The surface this binder covers is a helical stretch of the myelin P2 protein-like target from Amphiura filiformis, together with the loops beside it. Exposed hydrophobic side chains lie along the helical part, while the loops offer backbone groups for hydrogen bonding and a few charges. All the structures here come from a model, and every effect on binding is computed from them rather than measured.

The target sequence is: MDKFCGKYSLEKSENFDEFMKALGVNIALRKIAQFNKSQMTISQEGDHITFFSESSFKNFKVTFKLGEDFSDTSPDGRKVINNMYLEDGKLIQKEKPAPGESGKEVTYVRDIDANGDLVVVCTVEDITCKRFFKKI

The starting design, a 63-residue minibinder, is: IYEILKAETLRIYRASKNEMDFLTKMAEFLQRLGREYPKEARIPRFIKQQEDIIDKKLDKLAQ

In silico complex, binder last:
Amino acid sequence: MDKFCGKYSLEKSENFDEFMKALGVNIALRKIAQFNKSQMTISQEGDHITFFSESSFKNFKVTFKLGEDFSDTSPDGRKVINNMYLEDGKLIQKEKPAPGESGKEVTYVRDIDANGDLVVVCTVEDITCKRFFKKI
Amino acid sequence: IYEILKAETLRIYRASKNEMDFLTKMAEFLQRLGREYPKEARIPRFIKQQEDIIDKKLDKLAQ
């Protein structure tokens, strides 16, 4: 987890609109997302990890333990169960609909590149999106 | 149903800090509305109407 801890600023995204469409995000929210200037802070205290996302759109904060299911609300308002774990030095997030909810499963793969920057690969069905965060 | 939707719209307007905040909160409200009421035929009509209004206002703000 140490390599992931830090503060990052969103630099660019690839295929994000198609990813959001696949999740059923309405056109208004997708257009608003283009005004979004996002920062992500990843921190750890003991076995608790915190993701703090700050943006002109909305702020999100979640604290979790690796390998344990936790309930959350996705940025687009879906009620979900997340499980986060490390695999081959990558941080894997498996997101599924909460009990009683309909929807699609989403996978996020987070890694640190050679420059120390955060790359997030987001997948729903056969649609893949990449978001590039610069370490600040 | 329209009266309830109008009341919620006004509540969001009064709670908003500025026009972008209002448009964002409205877009989020419309997202929840469509997901929570899939069988209510009047909801898609309201959503489309409000999305068109939001779209025009966003285009104006982007200039």

The binder meets the target with its second and third helices. From the second, A27 sits against target A28 and L29, while Q31 and R35 reach toward the loops. The third runs past target N26, A28, K31, I32 and F35. Each variant is built on, and compared with, the best design so far, called the template. Substitutions always refer to the binder.

The first variant combines L23V, Q31V and I54P, and it ranks lower. The model cannot settle on a placement for it. In the template, binder L23 only grazes target I32, Q31 hydrogen-bonds to target G24 and N26, and I54 rests on target A28. Valine cannot make glutamine's side-chain hydrogen bonds, and proline tends to disrupt a helix, so either could be responsible.

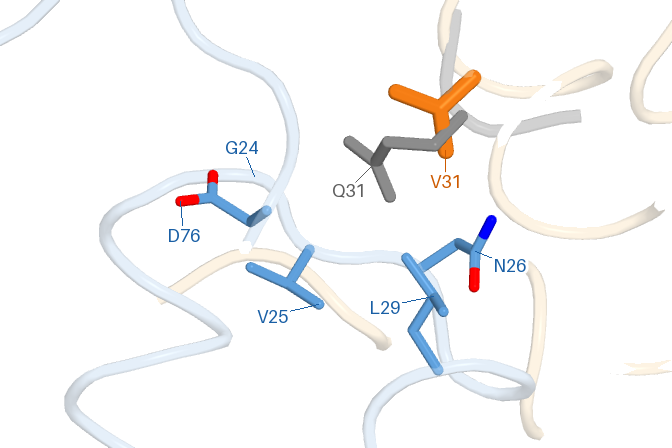
Q31V, laid onto the earlier design's pose near target G24, V25, N26, L29 and D76, with the old side chain gray, the new one orange and target residues blue. Dashes in these pictures mark polar contacts in a single prediction; the description keeps to bonds found in a majority of the models.

With I54S alone, predicted affinity falls. Isoleucine on the third helix covers the methyl group of target A28, whereas the serine variant has no reliable docked position. A small polar side chain is probably a poor partner for this nonpolar spot.

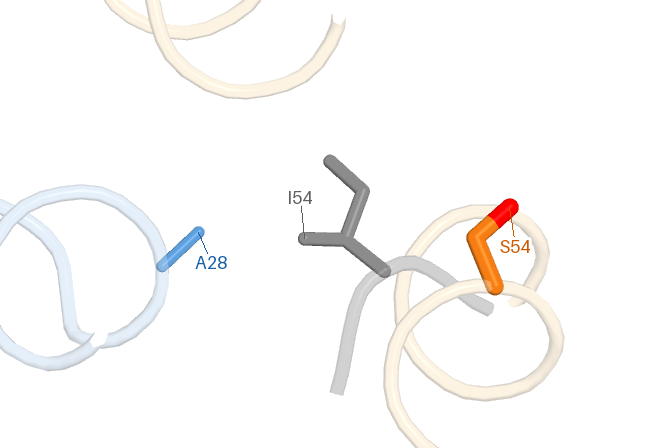
I54S, laid onto the earlier design's pose beside target A28.

A7S leaves predicted affinity about where it was. Position 7 is on the first helix, and neither alanine nor serine keeps in touch with the target. Binder E51 picks up a contact with target I27, to no evident benefit, and the template stays.

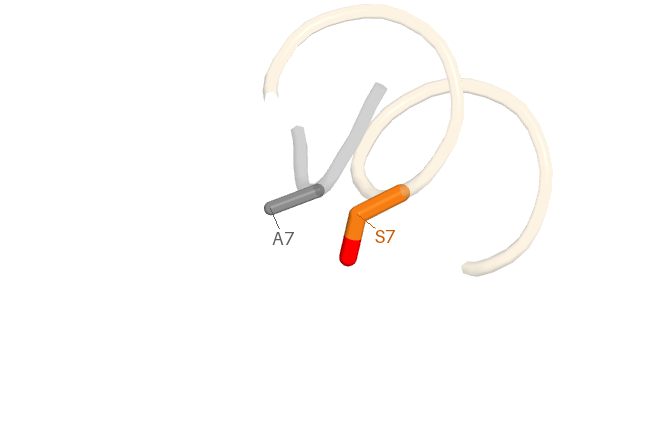
A7S, with no target residue close enough to be drawn.

Predicted affinity rises with E28W. The glutamate on the second helix forms a salt bridge with target K58; tryptophan instead lies against target L29, F57, K58 and D76. Nearby, binder T24 loses contact with F57, while E51 gains one with target I27. The broad ring plausibly buries enough surface to outweigh an exposed ion pair. This variant becomes the template.

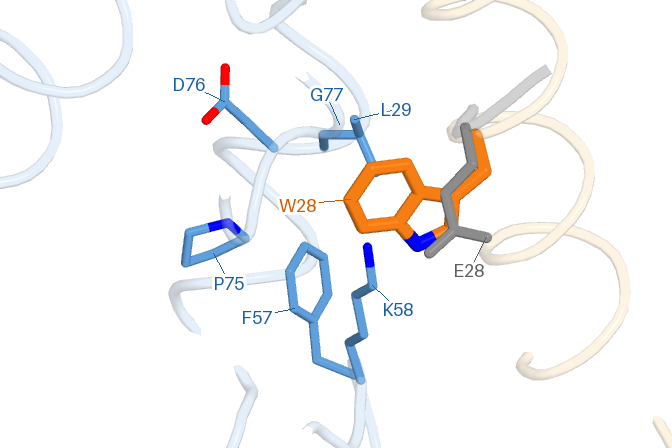
E28W among target L29, F57, K58, P75, D76 and G77.

A27N ranks far lower. Alanine fits against target A28 and L29 while its backbone hydrogen-bonds to target N26, but with asparagine the model finds no convincing complex. Such a close approach probably leaves little room for more than a methyl group.

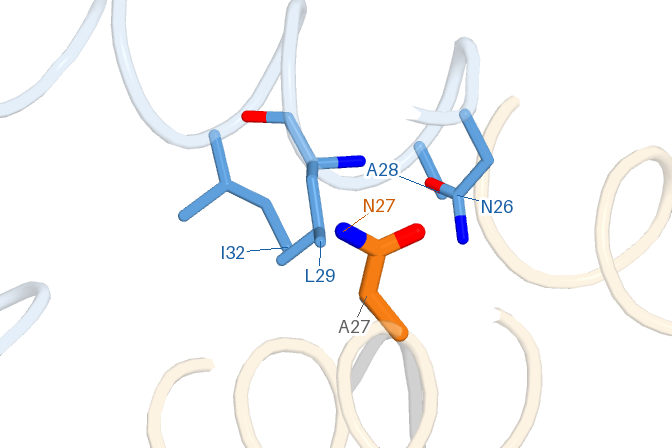
A27N, laid onto the earlier design's pose near target N26, A28, L29 and I32.

R35I brings a large fall in predicted affinity. The arginine, on the second helix, hydrogen-bonds to the backbones of target L23 and D76, forms a salt bridge with D76, and lies against target R78 despite their like charges. Isoleucine has neither the reach nor the polar groups for this job, which may be why no dependable binding mode emerges.

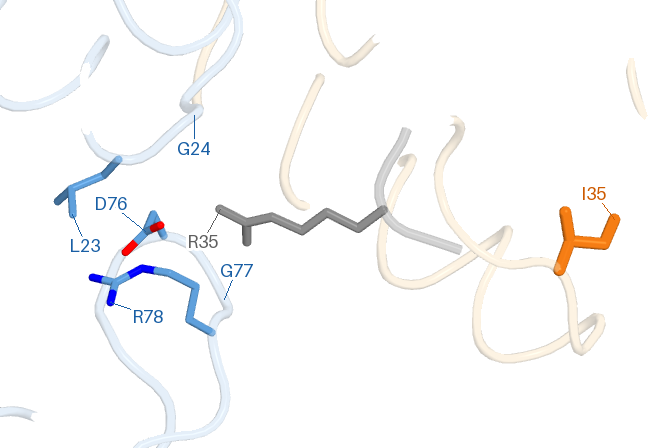
R35I, laid onto the earlier design's pose near target L23, G24, D76, G77 and R78.

Together, T9S, D21Q, P44Q and I54V raise predicted affinity. Positions 9, 21 and 44 have no consistent contact with the target before or after. Valine at 54 remains nonpolar but only brushes target A28. Around it, binder L58 now meets A28, and D55 replaces E51 against target I27. The third helix may be seated a little differently, but the gain cannot be assigned to any one substitution. All four enter the template.

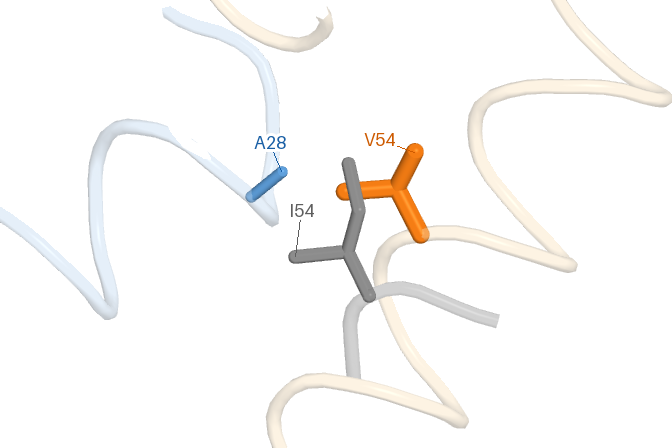
I54V beside target A28.

The variant with Q31A, V54I and D55I ranks far lower. Alanine at 31 gives up the hydrogen bonds to target G24 and N26. Isoleucine at 54 restores fuller contact with target A28, and isoleucine at 55 touches target I27 and K31 but cannot keep the salt bridge to the lysine. Binder R35, though unchanged, loses its hydrogen bond to target L23 and its salt bridge with D76. Binder W28 and L58 gain contacts, yet these apparently do not make up for the weakened polar network.

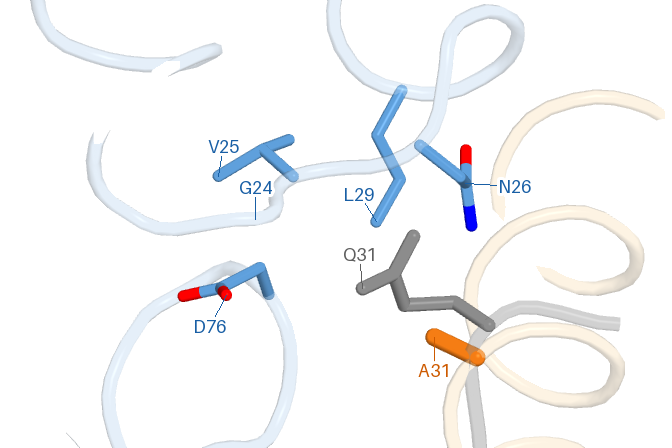
Q31A near target G24, V25, N26, L29 and D76.

A27N comes up again on the current template, and predicted affinity falls steeply. The snug fit of alanine against target N26, A28 and L29 again gives way to an uncertain placement. The intervening substitutions seem to have made no extra room.

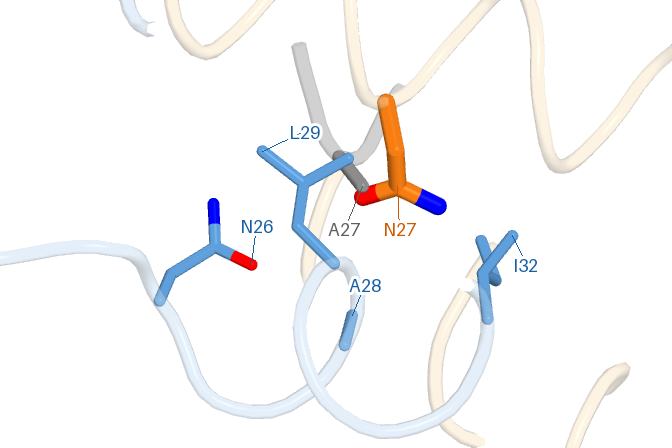
A27N near target N26, A28, L29 and I32.

With D55S, predicted affinity increases. Aspartate on the third helix touches target I27 and forms a salt bridge with target K31; serine lies against K31 and hydrogen-bonds to it. A small neutral residue may keep a polar link to the lysine at less cost than holding a charge beside the hydrophobic I27. Serine is carried forward.

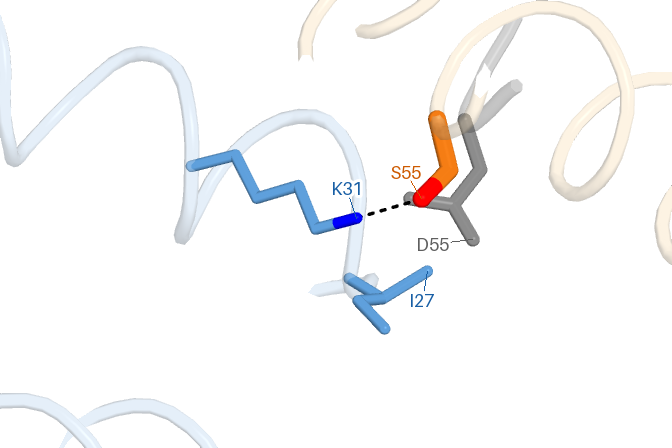
D55S beside target I27 and K31.

W28D ranks about level with the template. Aspartate gives up tryptophan's contacts with target L29 and D76, keeps touching F57, and forms a salt bridge with K58. Elsewhere, binder T24 regains F57, R32 comes near the like-charged K58, S55 shifts its packing from target K31 to A28, and A62 leaves target F35. Position 28 thus seems to allow either broad packing or a short ion pair, though the contacts do not explain why aspartate matches tryptophan when glutamate earlier did not. The template keeps W28.

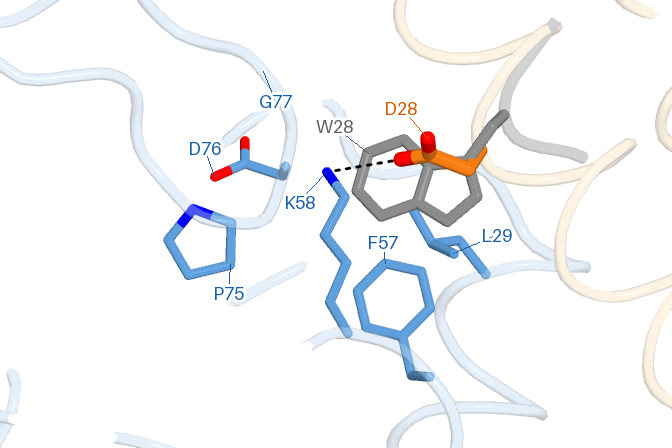
W28D among target L29, F57, K58, P75, D76 and G77.

Predicted affinity decreases with S55H. Histidine touches both target I27 and K31, but serine's hydrogen bond to K31 is gone. The ring may be too bulky to offer the lysine a well-placed acceptor.

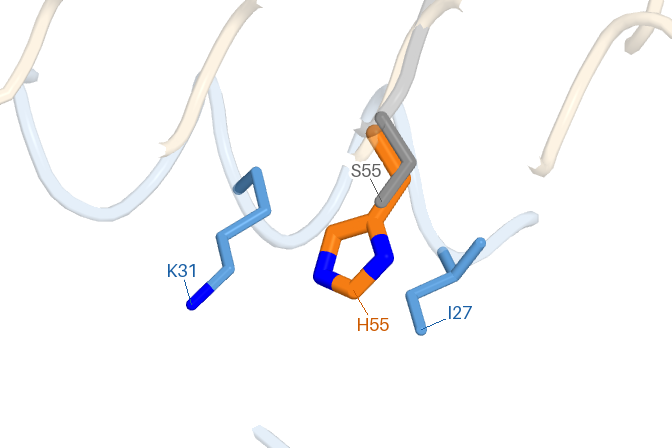
S55H beside target I27 and K31.

E51K ranks far lower. The glutamate on the third helix rests against target N26, and with lysine there the model cannot place the binder with any certainty. Reversing the charge may spoil the pairing with N26 or bring repulsion from target K31, although the one lost contact hardly explains so large an effect.

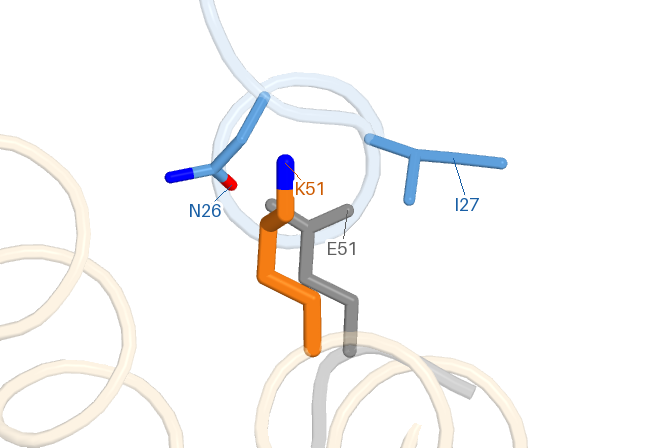
E51K near target N26 and I27.

Combining M20Y, R35Q, S55Q and L58I lowers predicted affinity sharply. Position 20 trades a faint contact with target F35 for faint ones with target I32 and S56, and isoleucine at 58 keeps leucine's partners, target A28 and I32. Glutamine at 55 touches target I27 and K31 without the hydrogen bond. Glutamine at 35 retains none of arginine's interactions. That last loss is the likeliest cause, given R35I, but it is not isolated here.

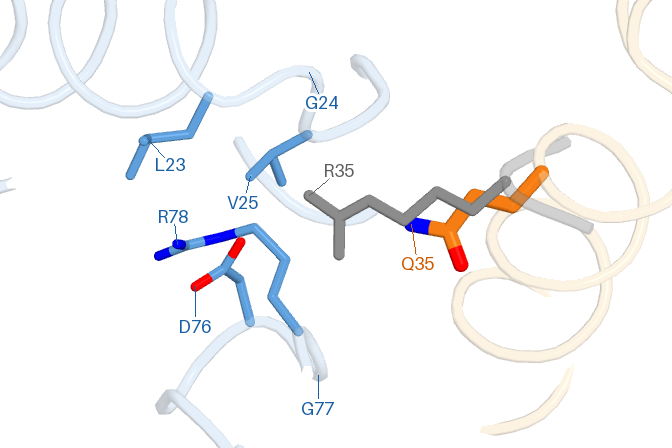
R35Q near target L23, G24, V25, D76, G77 and R78.

A variant carrying T24I, L30A, S55F and L58A ranks far lower. Isoleucine at 24 keeps target I32 and adds F57, while position 30 remains marginal to target N26. Phenylalanine at 55 makes no lasting contact, and alanine at 58 leaves target A28 and I32 for K31. Binder E51 moves from target N26 to I27, V54 reaches I32, A27 loses A28, and D59 loses a salt bridge with K31. The pattern suggests a displaced third helix, with no single substitution shown to be responsible.

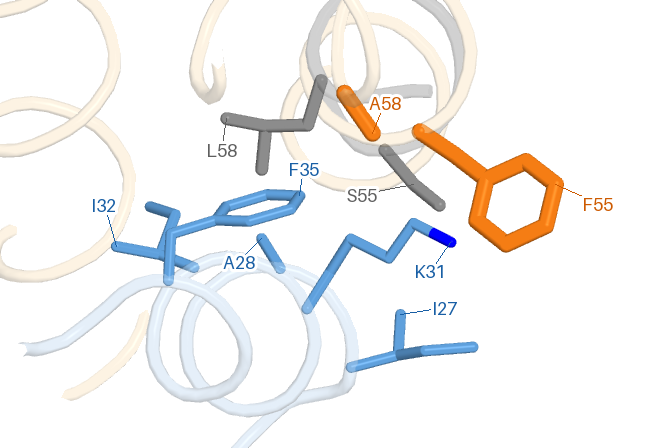
L58A and S55F near target I27, A28, K31, I32 and F35.

Predicted affinity drops a long way with A27V. Valine is nonpolar, like the alanine facing target A28 and L29, yet it yields no trustworthy complex. This points to size as the difficulty, though valine's weaker preference for helices could contribute.

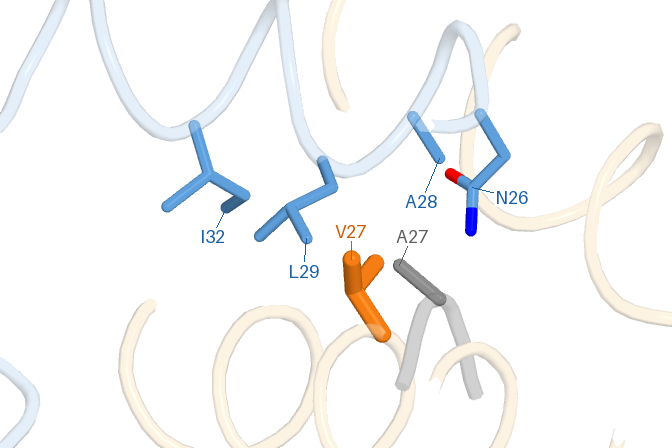
A27V near target N26, A28, L29 and I32.

A27Y ranks far below the template. The model again leaves the binder's position unresolved. An aromatic ring would presumably push the second helix away from target A28 and L29 and break the backbone hydrogen bond to N26.

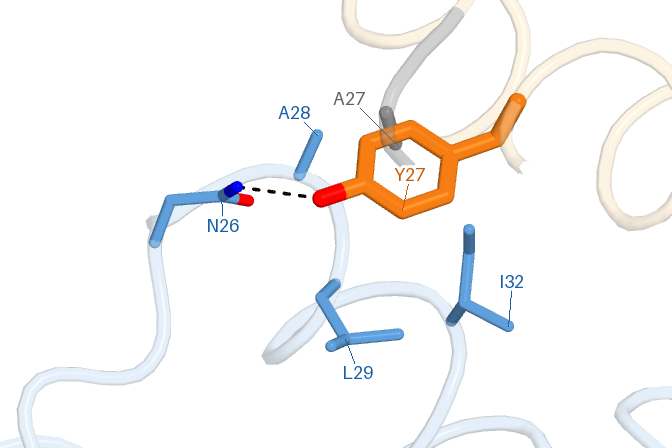
A27Y near target N26, A28, L29 and I32.

Q31N produces a large decrease in predicted affinity. Glutamine lies along target V25 and L29 and hydrogen-bonds to the backbones of G24 and N26, as well as to the N26 side chain. Asparagine keeps L29 but bonds to the backbone of target D76 instead, while binder T24 gains F57. It has the same amide on a chain one carbon shorter, so reach appears to matter as well as chemistry.

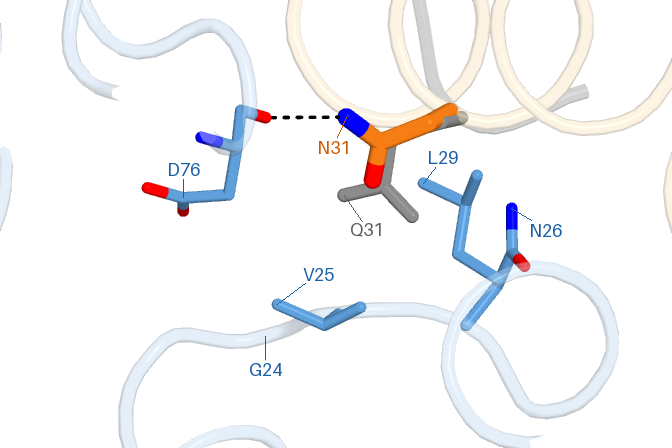
Q31N near target G24, V25, N26, L29 and D76.

With T24I, I47A and K56M, predicted affinity rises. Isoleucine at 24 meets target I32, as threonine does, but offers a wholly nonpolar surface. Positions 47 and 56 stay clear of the target, and binder S55 gains contact with target I27. A better hydrophobic match at 24 is plausible, but indirect effects of the other two cannot be excluded. All three are kept.

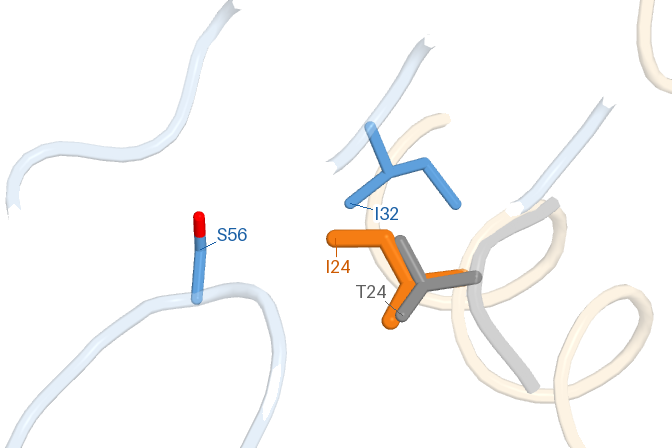
T24I near target I32 and S56.

This variant is the best overall, with a confidently modelled interface and a predicted affinity far above that of the starting design. It carries T9S, D21Q, T24I, E28W, P44Q, I47A, I54V, D55S and K56M.

Its sequence is: IYEILKAESLRIYRASKNEMQFLIKMAWFLQRLGREYPKEARIQRFAKQQEDIVSMKLDKLAQ

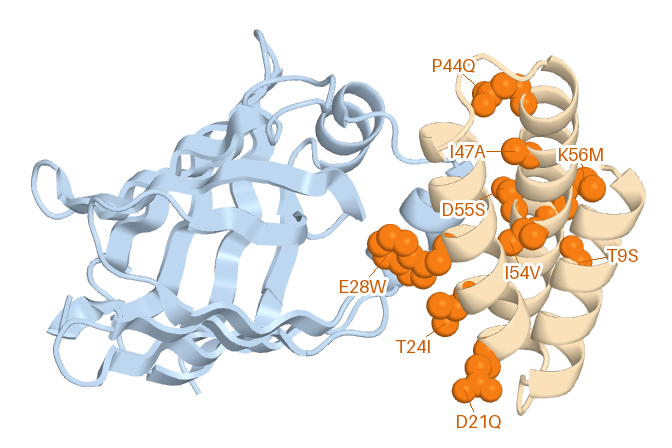
The whole final complex, with the target pale blue, the binder pale orange and side chains that differ from the start as orange spheres.

For this target, the predictions favor a second helix that approaches closely and anchors itself with polar side chains. That means alanine at binder position 27, against target A28 and L29; glutamine at 31, long enough to bond with target G24 and N26; and arginine at 35, reaching target L23 and D76. Position 28, facing target F57 and K58, is more flexible, with tryptophan and aspartate ranking alike. Isoleucine at 24 accompanies the best result, though it is never tested alone.

On the third helix, the predictions favor glutamate at 51, which hydrogen-bonds to target N26 in the final model, a nonpolar residue at 54 over target A28, and a small hydrogen-bonding serine at 55 beside target K31. Binder L58 covers target A28 and I32, D59 pairs with K31 and A62 meets F35, although their individual worth is not established. The changes to avoid, by these predictions, are anything larger than alanine at 27, shorter or nonpolar side chains at 31 and 35, lysine at 51, serine at 54 and bulk at 55.